Minibinder design against an ATP phosphoribosyltransferase

The target was ATP phosphoribosyltransferase from Acidobacteriota, the enzyme that begins histidine biosynthesis, though the sequence used may cover only one domain. The site spanned a short helix, its flanking loops and neighboring strands.

Target sequence: MVTLALPKGRLFEPVTALLEQGGFSVAAALRSNPRRLVLEDGELRVVVVKDADVPAYVSQGVADGGFVGLDHILEAGADLLRLRRFSFGQCRMCLLARGDRPVPSMTKPFRLATKYPRLAQKLLRQRGLWAEVVPLAGSVELAATLDLAPLVLDLVETGTTLRENGLMIVETWLSVAPYFVANRGSWATGFEALRAVLHRLGGGHEELSDH

Starting binder, 64 residues: GLSDEDEELLDALEEFMRAMGVDEDVIDEIMDAARRRDRRAVERLLRKNGLPKFRKAVKRFFDR

Predicted structure:
């Protein structure tokens, strides 16, 4: 029995579709039981958790593997393996500012609001920038809108919410893709069921259907 | 009362004050006054507690 951590947020639907394409019966069970947080069906146990919690579930061995964006992987800094990068769910980690005024100078220390304080500090260090990082759990766009911070760091998929709130992209600091991640111990021991699950997720379902 | 948008803005302000280390009792007083739409009380509380960095946010909230 392989246990997978599935994210509740923006990746839930595309991950469920991926499981369906891989022939996993748990996908139908998830669609039929949308409020269930733990489901077992066939060869899989699925635990549906917040996106931010997936790295911990995998690294601690509660799940053998899981699906999560690079943003949460890097923010958590958890000990896990990144085994597959997916083409769906692409977005960008962007530095954002109000569009109705000049972009604030970054040559002096500035305030930066974000949901990703640890990742932000890492990216700032890599760029030789100094900022007072203000961690927020809620809507980071409103911090810029209310002039609480001149710059914010957040994900951008399409930019519609940005434009509606009068924000603009100053820079793109990181491309963010979803990954299949695995517990290091589960993978290192040659857990054949986990390896088979990963293989089917890579679009090899036609190859498996013959055997 | 307060619209859904007003509530979102006030929640963001409250969270930001907490993240900046503002005392919880002071936050509670400010948020109480803001939810009553008492601009003068909010501005007085900001001055009393040395919180000029929130003046713009308060102004933008009340000027909507």
């Amino acid at each position: 029995m392989v246990t997978l951590a599935l994210p509740k947020g923006r990746l839930f639907e595309p991950v469920t579709a991926l499981l369906e394409q891989g022939g996993f019966s748990v996908a139908a069970a998830l669609r039929s039981n949308p409020r269930r947080l733990v489901l077992e069906d066939g060869e899989l146990r699925v635990v549906v958790v917040k996106d931010a919690d997936v790295p911990a579930y995998v690294s601690q061995g509660v799940a053998d593997g899981g699906f999560v964006g690079l943003d949460h992987i890097l923010e958590a800094g958890a000990d896990l393996l990144r085994l597959r990068r997916f083409s769906f769910g692409q977005c960008r980690m962007c530095l954002l500012a109000r569009g109705d005024r000049p972009v604030p100078s970054m040559t002096k220390p500035f305030r930066l609001a974000t949901k990703y304080p640890r990742l932000a500090q890492k990216l700032l260090r890599q760029r030789g920038l100094w900022a007072e990082v203000v961690p927020l759990a809620g809507s980071v766009e409103l911090a810029a809108t209310l002039d609480l911070a001149p710059l914010v760091l957040d994900l951008v998929e399409t930019g519609t919410t940005l434009r509606e709130n009068g924000l603009m992209i100053v820079e793109t600091w990181l491309s963010v893709a979803p990954y299949f991640v695995a517990n290091r111990g589960s993978w290192a021991t040659g857990f054949e069921a986990l390896r088979a699950v990963l293989h089917r997720l890579g679009g090899g379902h036609e190859e498996l259907s013959d055997h | 009362g307060l619209s859904d948008e007003d509530e979102e803005l006030l929640d963001a302000l409250e969270e930001f004050m907490r993240a900046m280390g503002v005392d919880e009792d002071v936050i509670d007083e400010i948020m109480d006054a803001a939810r009553r739409r008492d601009r003068r009380a909010v501005e007085r509380l900001l001055r009393k507690n040395g919180l000029p960095k929130f003046r713009k946010a308060v102004k933008r909230f009340f000027d909507r």

Binder helices 1 and 4 faced the site. All structures and effects on binding described here came from computation, not experiment. Each variant was made from, and compared with, the best design so far, called the incumbent.

1. E15L replaced a helix 1 glutamate that lay against target L136 and A137 and hydrogen-bonded to the backbone of A137 and G138. The predicted outcome was a loss of binding, and the start remained the incumbent. The variant could not be placed reliably, perhaps because a leucine side chain cannot form hydrogen bonds.

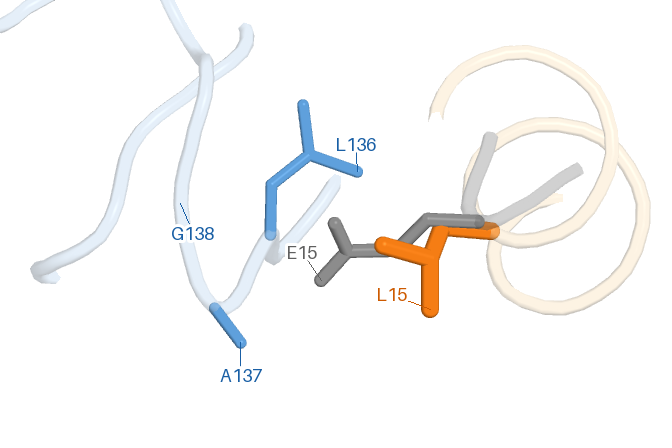
E15L near target L136, A137 and G138, with the old side chain gray, the new one orange and target residues blue. Each close-up shows one of several predicted models, with close polar atoms joined by dashes; the discussion ignores those that don't recur across predictions.

2. A57Y changed a helix 4 alanine that touched target L146 and L148. It compromised the predicted affinity and was dropped. No dependable binding arrangement emerged, suggesting too little room for a ring against these leucines.

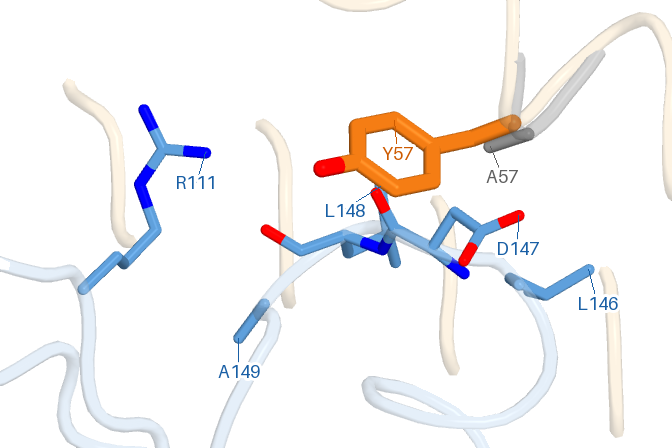
A57Y laid onto the earlier design's pose, near target R111 and L146 to A149.

3. E15D, F16I and A57F came together. Besides the loop contact and the alanine, they altered binder F16, which sat among target R111, V134, L136, A143, L148 and A149. The set was predicted to hurt binding and was discarded. Its placement was uncertain; a shorter reach at 15, a lost ring at 16 or crowding at 57 could each have contributed.

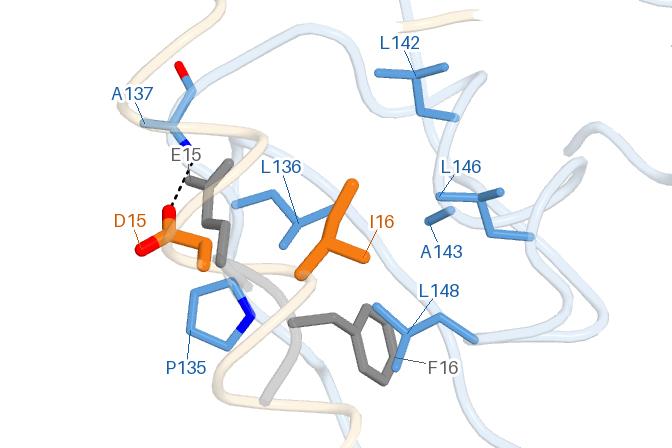
F16I and E15D near target P135 to A137, L142, A143, L146 and L148.

4. A12V enlarged a helix 1 alanine resting on target L142. The computed outcome was a gain in binding, making this the incumbent. Valine kept that contact, probably covering the leucine more fully. Binder E8 gained contact with target L142 and a hydrogen bond to S139, while binder K56 lost contact with target D147 and binder R60 lost its salt bridge there.

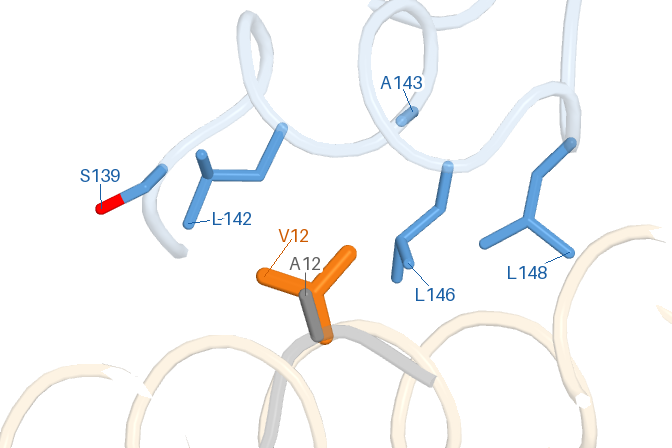
A12V near target S139, L142, A143, L146 and L148.

5. E15F put a ring in place of the glutamate, which still touched target L136 and bonded to the A137 backbone. Predicted affinity was severely compromised, and the incumbent stayed. No reliable pose was found. As with leucine, the likely cost was the missing hydrogen bond, perhaps compounded by bulk.

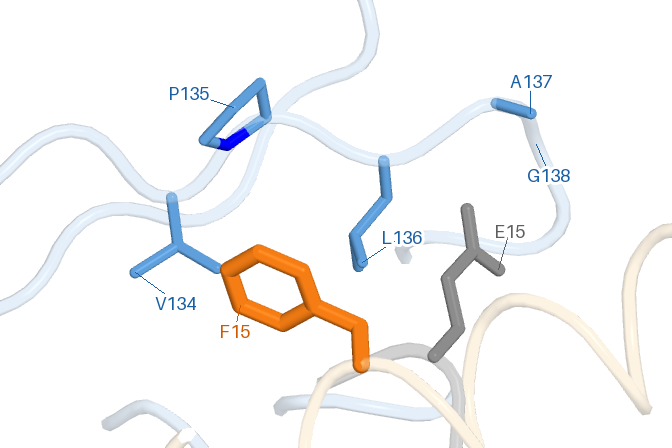
E15F beside target V134 to G138.

6. R60I removed a helix 4 arginine that touched target L146 and hydrogen-bonded to the T145 backbone, close to the like-charged R98. It was predicted to help binding greatly and was carried forward. Isoleucine kept only the L146 contact, while binder V12 gained target S139 and A143, and binder L13 reached target L148. Relief of charge repulsion and a better nonpolar fit probably outweighed the lost bond.

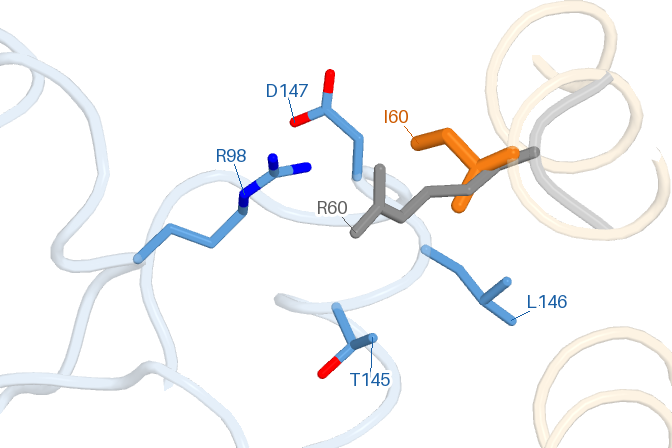
R60I near target R98 and T145 to D147.

7. E15T, K53V and F54V altered the loop-binding glutamate, a helix 4 lysine near target R111 and a phenylalanine against target L148. The predicted outcome was a large loss of binding, so none was kept. The binder had no trustworthy placement; these shorter side chains may have fallen short of the target.

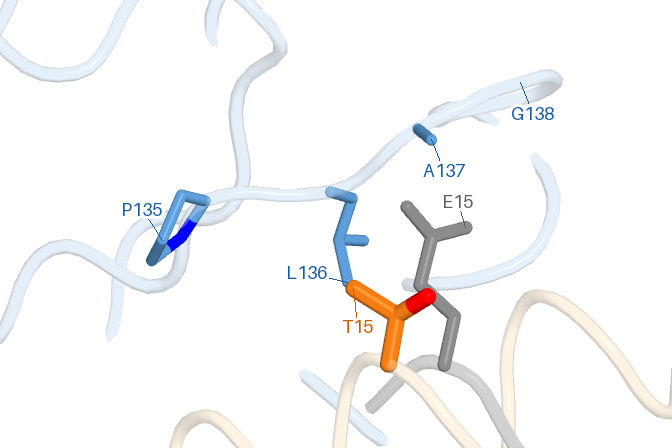
E15T beside target P135 to G138.

8. V12A, L13F, M20F and I60K changed residues touching, respectively, the target's S139, L142 and A143; L148; E132 and V134; and L146. Modelled affinity fell sharply, and the set was rejected. No pose was dependable. Undoing the valine and restoring positive charge near target R98 were plausible causes, though the added rings could also have mattered.

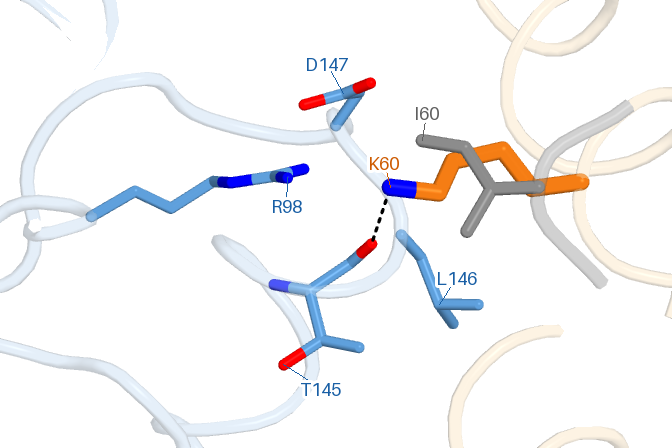
I60K near target R98 and T145 to D147.

9. L9M, A19L, M20L and A57V were combined. Binder L9 had touched target L142 and L146, A19 had grazed V134 and P135, M20 had met E132 and V134, and A57 had met L146 and L148. The combination was predicted to hurt binding badly and was dropped. The pose was unresolved; crowding at either former alanine was one possibility.

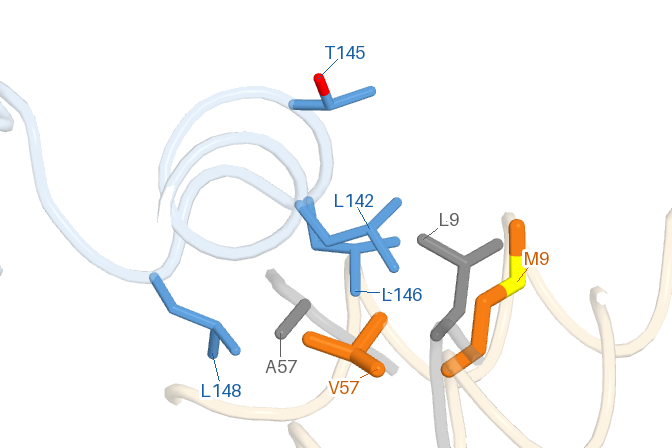
L9M and A57V near target L142, T145, L146 and L148.

10. L9I reshaped the helix 1 leucine spanning target L142 and L146. The computed outcome was a loss of binding, leaving the incumbent in place. Isoleucine touched only L146. Binder M20 gained target R111, but V12 lost target A143 and L13 lost target L148, suggesting that helix 1 sat less snugly in this background.

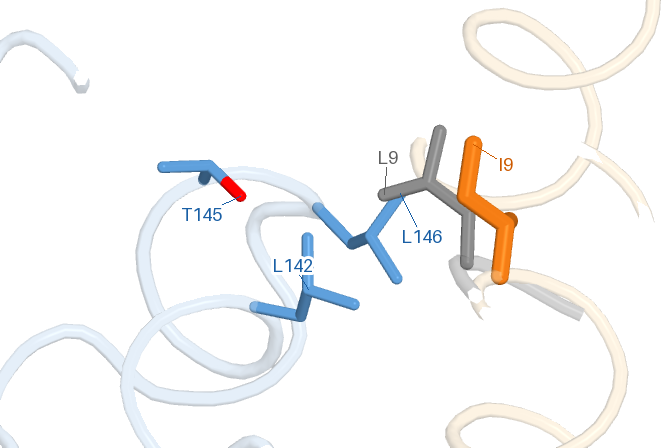
L9I near target L142, T145 and L146.

11. E8L, L13Y, A19V and I60M replaced residues that, in order, grazed target L142, touched L148, grazed V134 and P135, and touched L146. Predicted affinity was heavily compromised, and nothing was retained. Without a reliable model of the complex, the cause could not be identified.

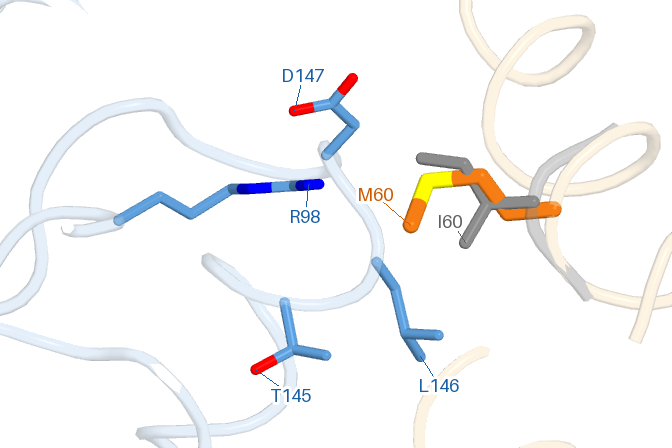
I60M near target R98 and T145 to D147.

12. E8K, E15Q and K53L changed a glutamate skimming target L142, the glutamate bonded to the A137 and G138 backbone, and the lysine near R111. Together they were predicted to help binding and became the incumbent. Binder K8 stayed peripheral, Q15 kept only the hydrogen bond to target A137, and L53 settled against target R111. Removing a repulsion while preserving a backbone bond was a plausible explanation, but no substitution was isolated.

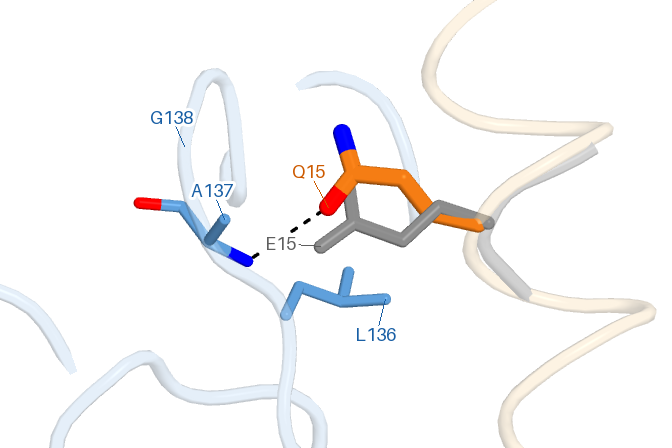
E15Q beside target L136, A137 and G138.

13. K8L, F16W, L53F and I60Y altered the lysine skimming target L142, the central phenylalanine, and the residues against target R111 and L146. The modelled outcome was a large loss of binding, and the incumbent stood. Binder W16 traded target R111 for A113, F53 added L148, and Y60 left L146 for T145. Binder Q15 gained target L136, while K56 lost a contact it had regained with target D147. The larger rings may have disturbed the fit.

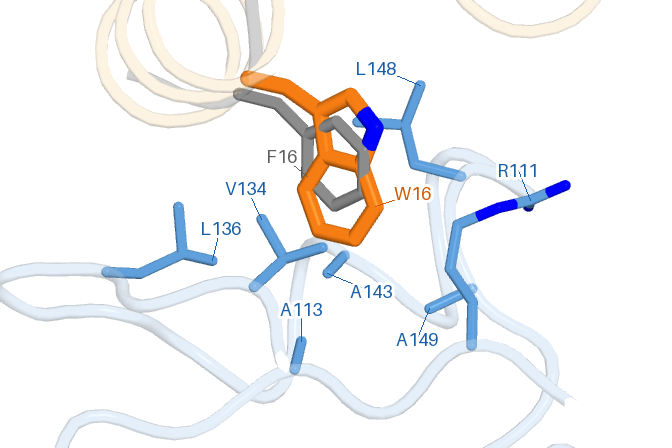
F16W among target R111, A113, V134, L136, A143, L148 and A149.

14. L9I was tried on the newer incumbent, where the leucine still touched target L142 and L146. Predicted affinity was essentially conserved, and the substitution was not adopted. Isoleucine again gave up L142, and binder V12 lost target A143 and L146. The contacts did not explain why this background tolerated it better.

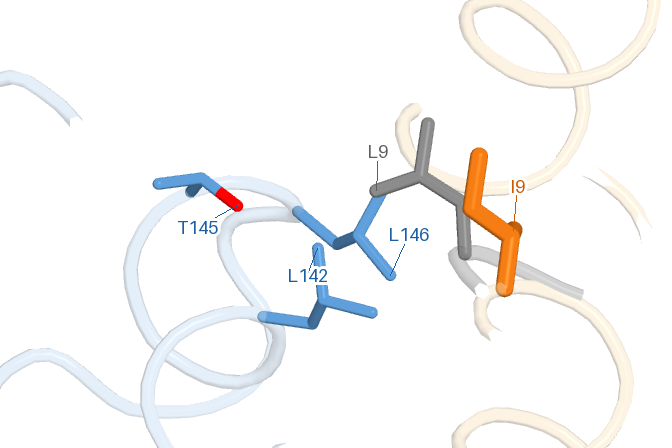
L9I near target L142, T145 and L146.

15. L9K, F16W, L53V and F54W changed the leucine on target L142 and L146, the central ring, and the residues on target R111 and L148. They were predicted to hurt binding severely and were discarded. No credible pose emerged. A charge against nonpolar leucines and oversized rings were both possible causes.

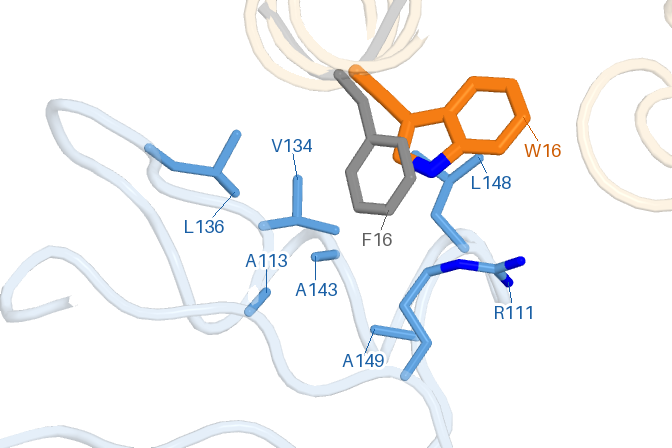
F16W laid onto the earlier design's pose, among target R111, A113, V134, L136, A143, L148 and A149.

16. K8H, L9I, V12A and Q15M all fell in helix 1. Binder K8, L9 and V12 had lined target L142, with V12 also reaching S139, A143 and L146, and Q15 had bonded to target A137. The predicted outcome was a large loss of binding, so the incumbent stayed. Binder H8 met target L142, I9 kept only L146, A12 kept only L142, and M15 lay along L136 to G138 without hydrogen bonding. The smaller residue at 12 and the missing bond were likely contributors.

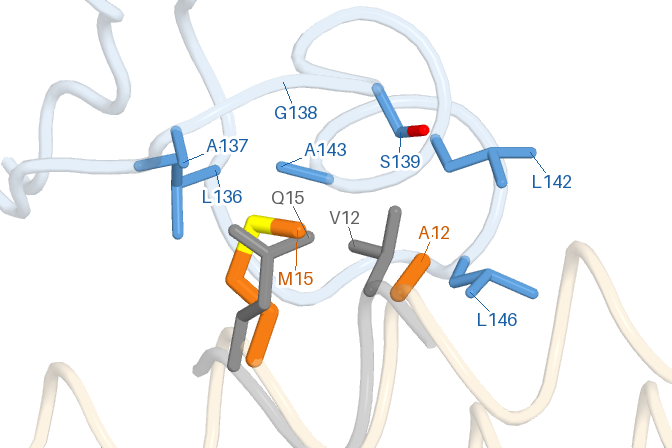
V12A and Q15M near target L136 to S139, L142, A143 and L146.

17. L9I, M20L, F54Y and K56N replaced residues touching target L142 and L146, V134, L148 and, through a salt bridge, D147, respectively. Computed affinity improved, and this became the incumbent. Binder I9 kept target L146, L20 spread across R111, E132 and V134, Y54 kept L148, and N56 hydrogen-bonded to D147. Binder Q15, F16 and L53 gained target L136, A113 and L148, respectively, although V12 lost S139, A143 and L146. Broader coverage of the strands may have helped, but the credit belonged to the set.

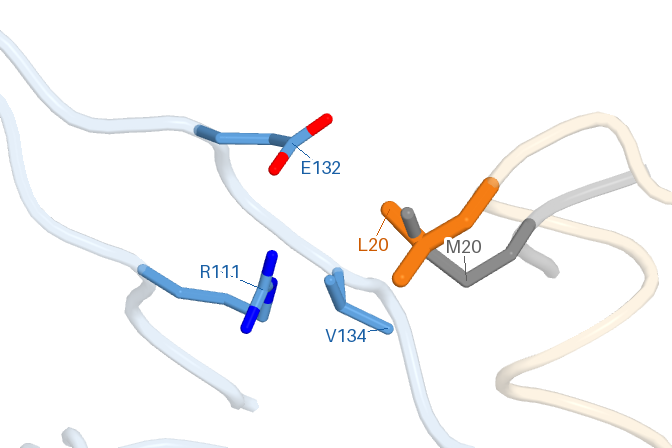
M20L near target R111, E132 and V134.

18. E5L, E24P and L46V, in helices 1, 2 and 3, changed residues with no lasting target contact. They were predicted to leave binding about unchanged and were not kept. Binder L5 only brushed target L142, P24 and V46 stayed clear, and L20 lost target V134. Their remoteness from the core interface probably explained the indifference.

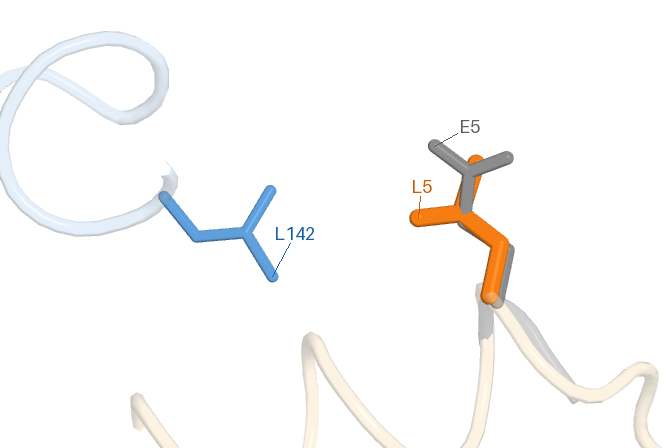
E5L near target L142.

The best design was variant 17, with a confidently modelled interface and predicted binding far stronger than the start's. It carried E8K, L9I, A12V, E15Q, M20L, K53L, F54Y, K56N and R60I.

Final sequence: GLSDEDEKILDVLEQFMRALGVDEDVIDEIMDAARRRDRRAVERLLRKNGLPLYRNAVKIFFDR

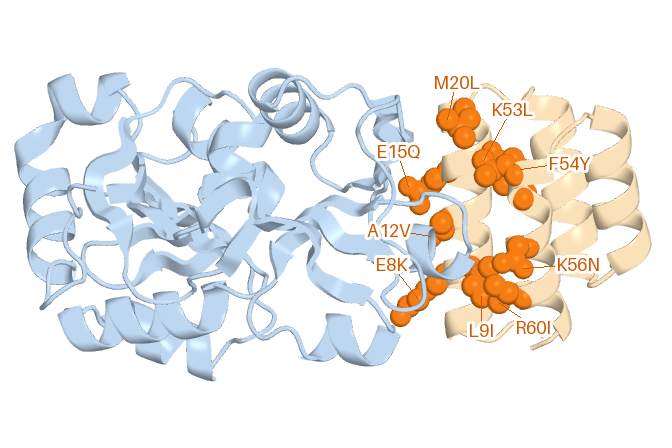
The final complex, with the target pale blue, the binder pale orange and side chains differing from the start as orange spheres.

Overall, the predictions favored a mostly nonpolar binder face with closely matched side-chain sizes. Binder F16 sat at its center, among target R111, A113, V134, L136, A143 and L148. Target L142 suited valine at binder position 12, and target L146 suited isoleucine at 60, alanine at 57 and, depending on background, leucine or isoleucine at 9. Binder L13, L53 and Y54 covered target L148, and L20 lay on the strands, though these choices were never tested singly.

At the edges, the predictions favored glutamine or glutamate at binder position 15, bonded to the target's A137 backbone, and accepted asparagine at 56 beside target D147. They argued against nonpolar residues at 15, a ring at 57 and positive charge at 60 near target R98. With less certainty, since the substitutions came in groups, they also disfavored replacing F16 or keeping a lysine at 53 near target R111.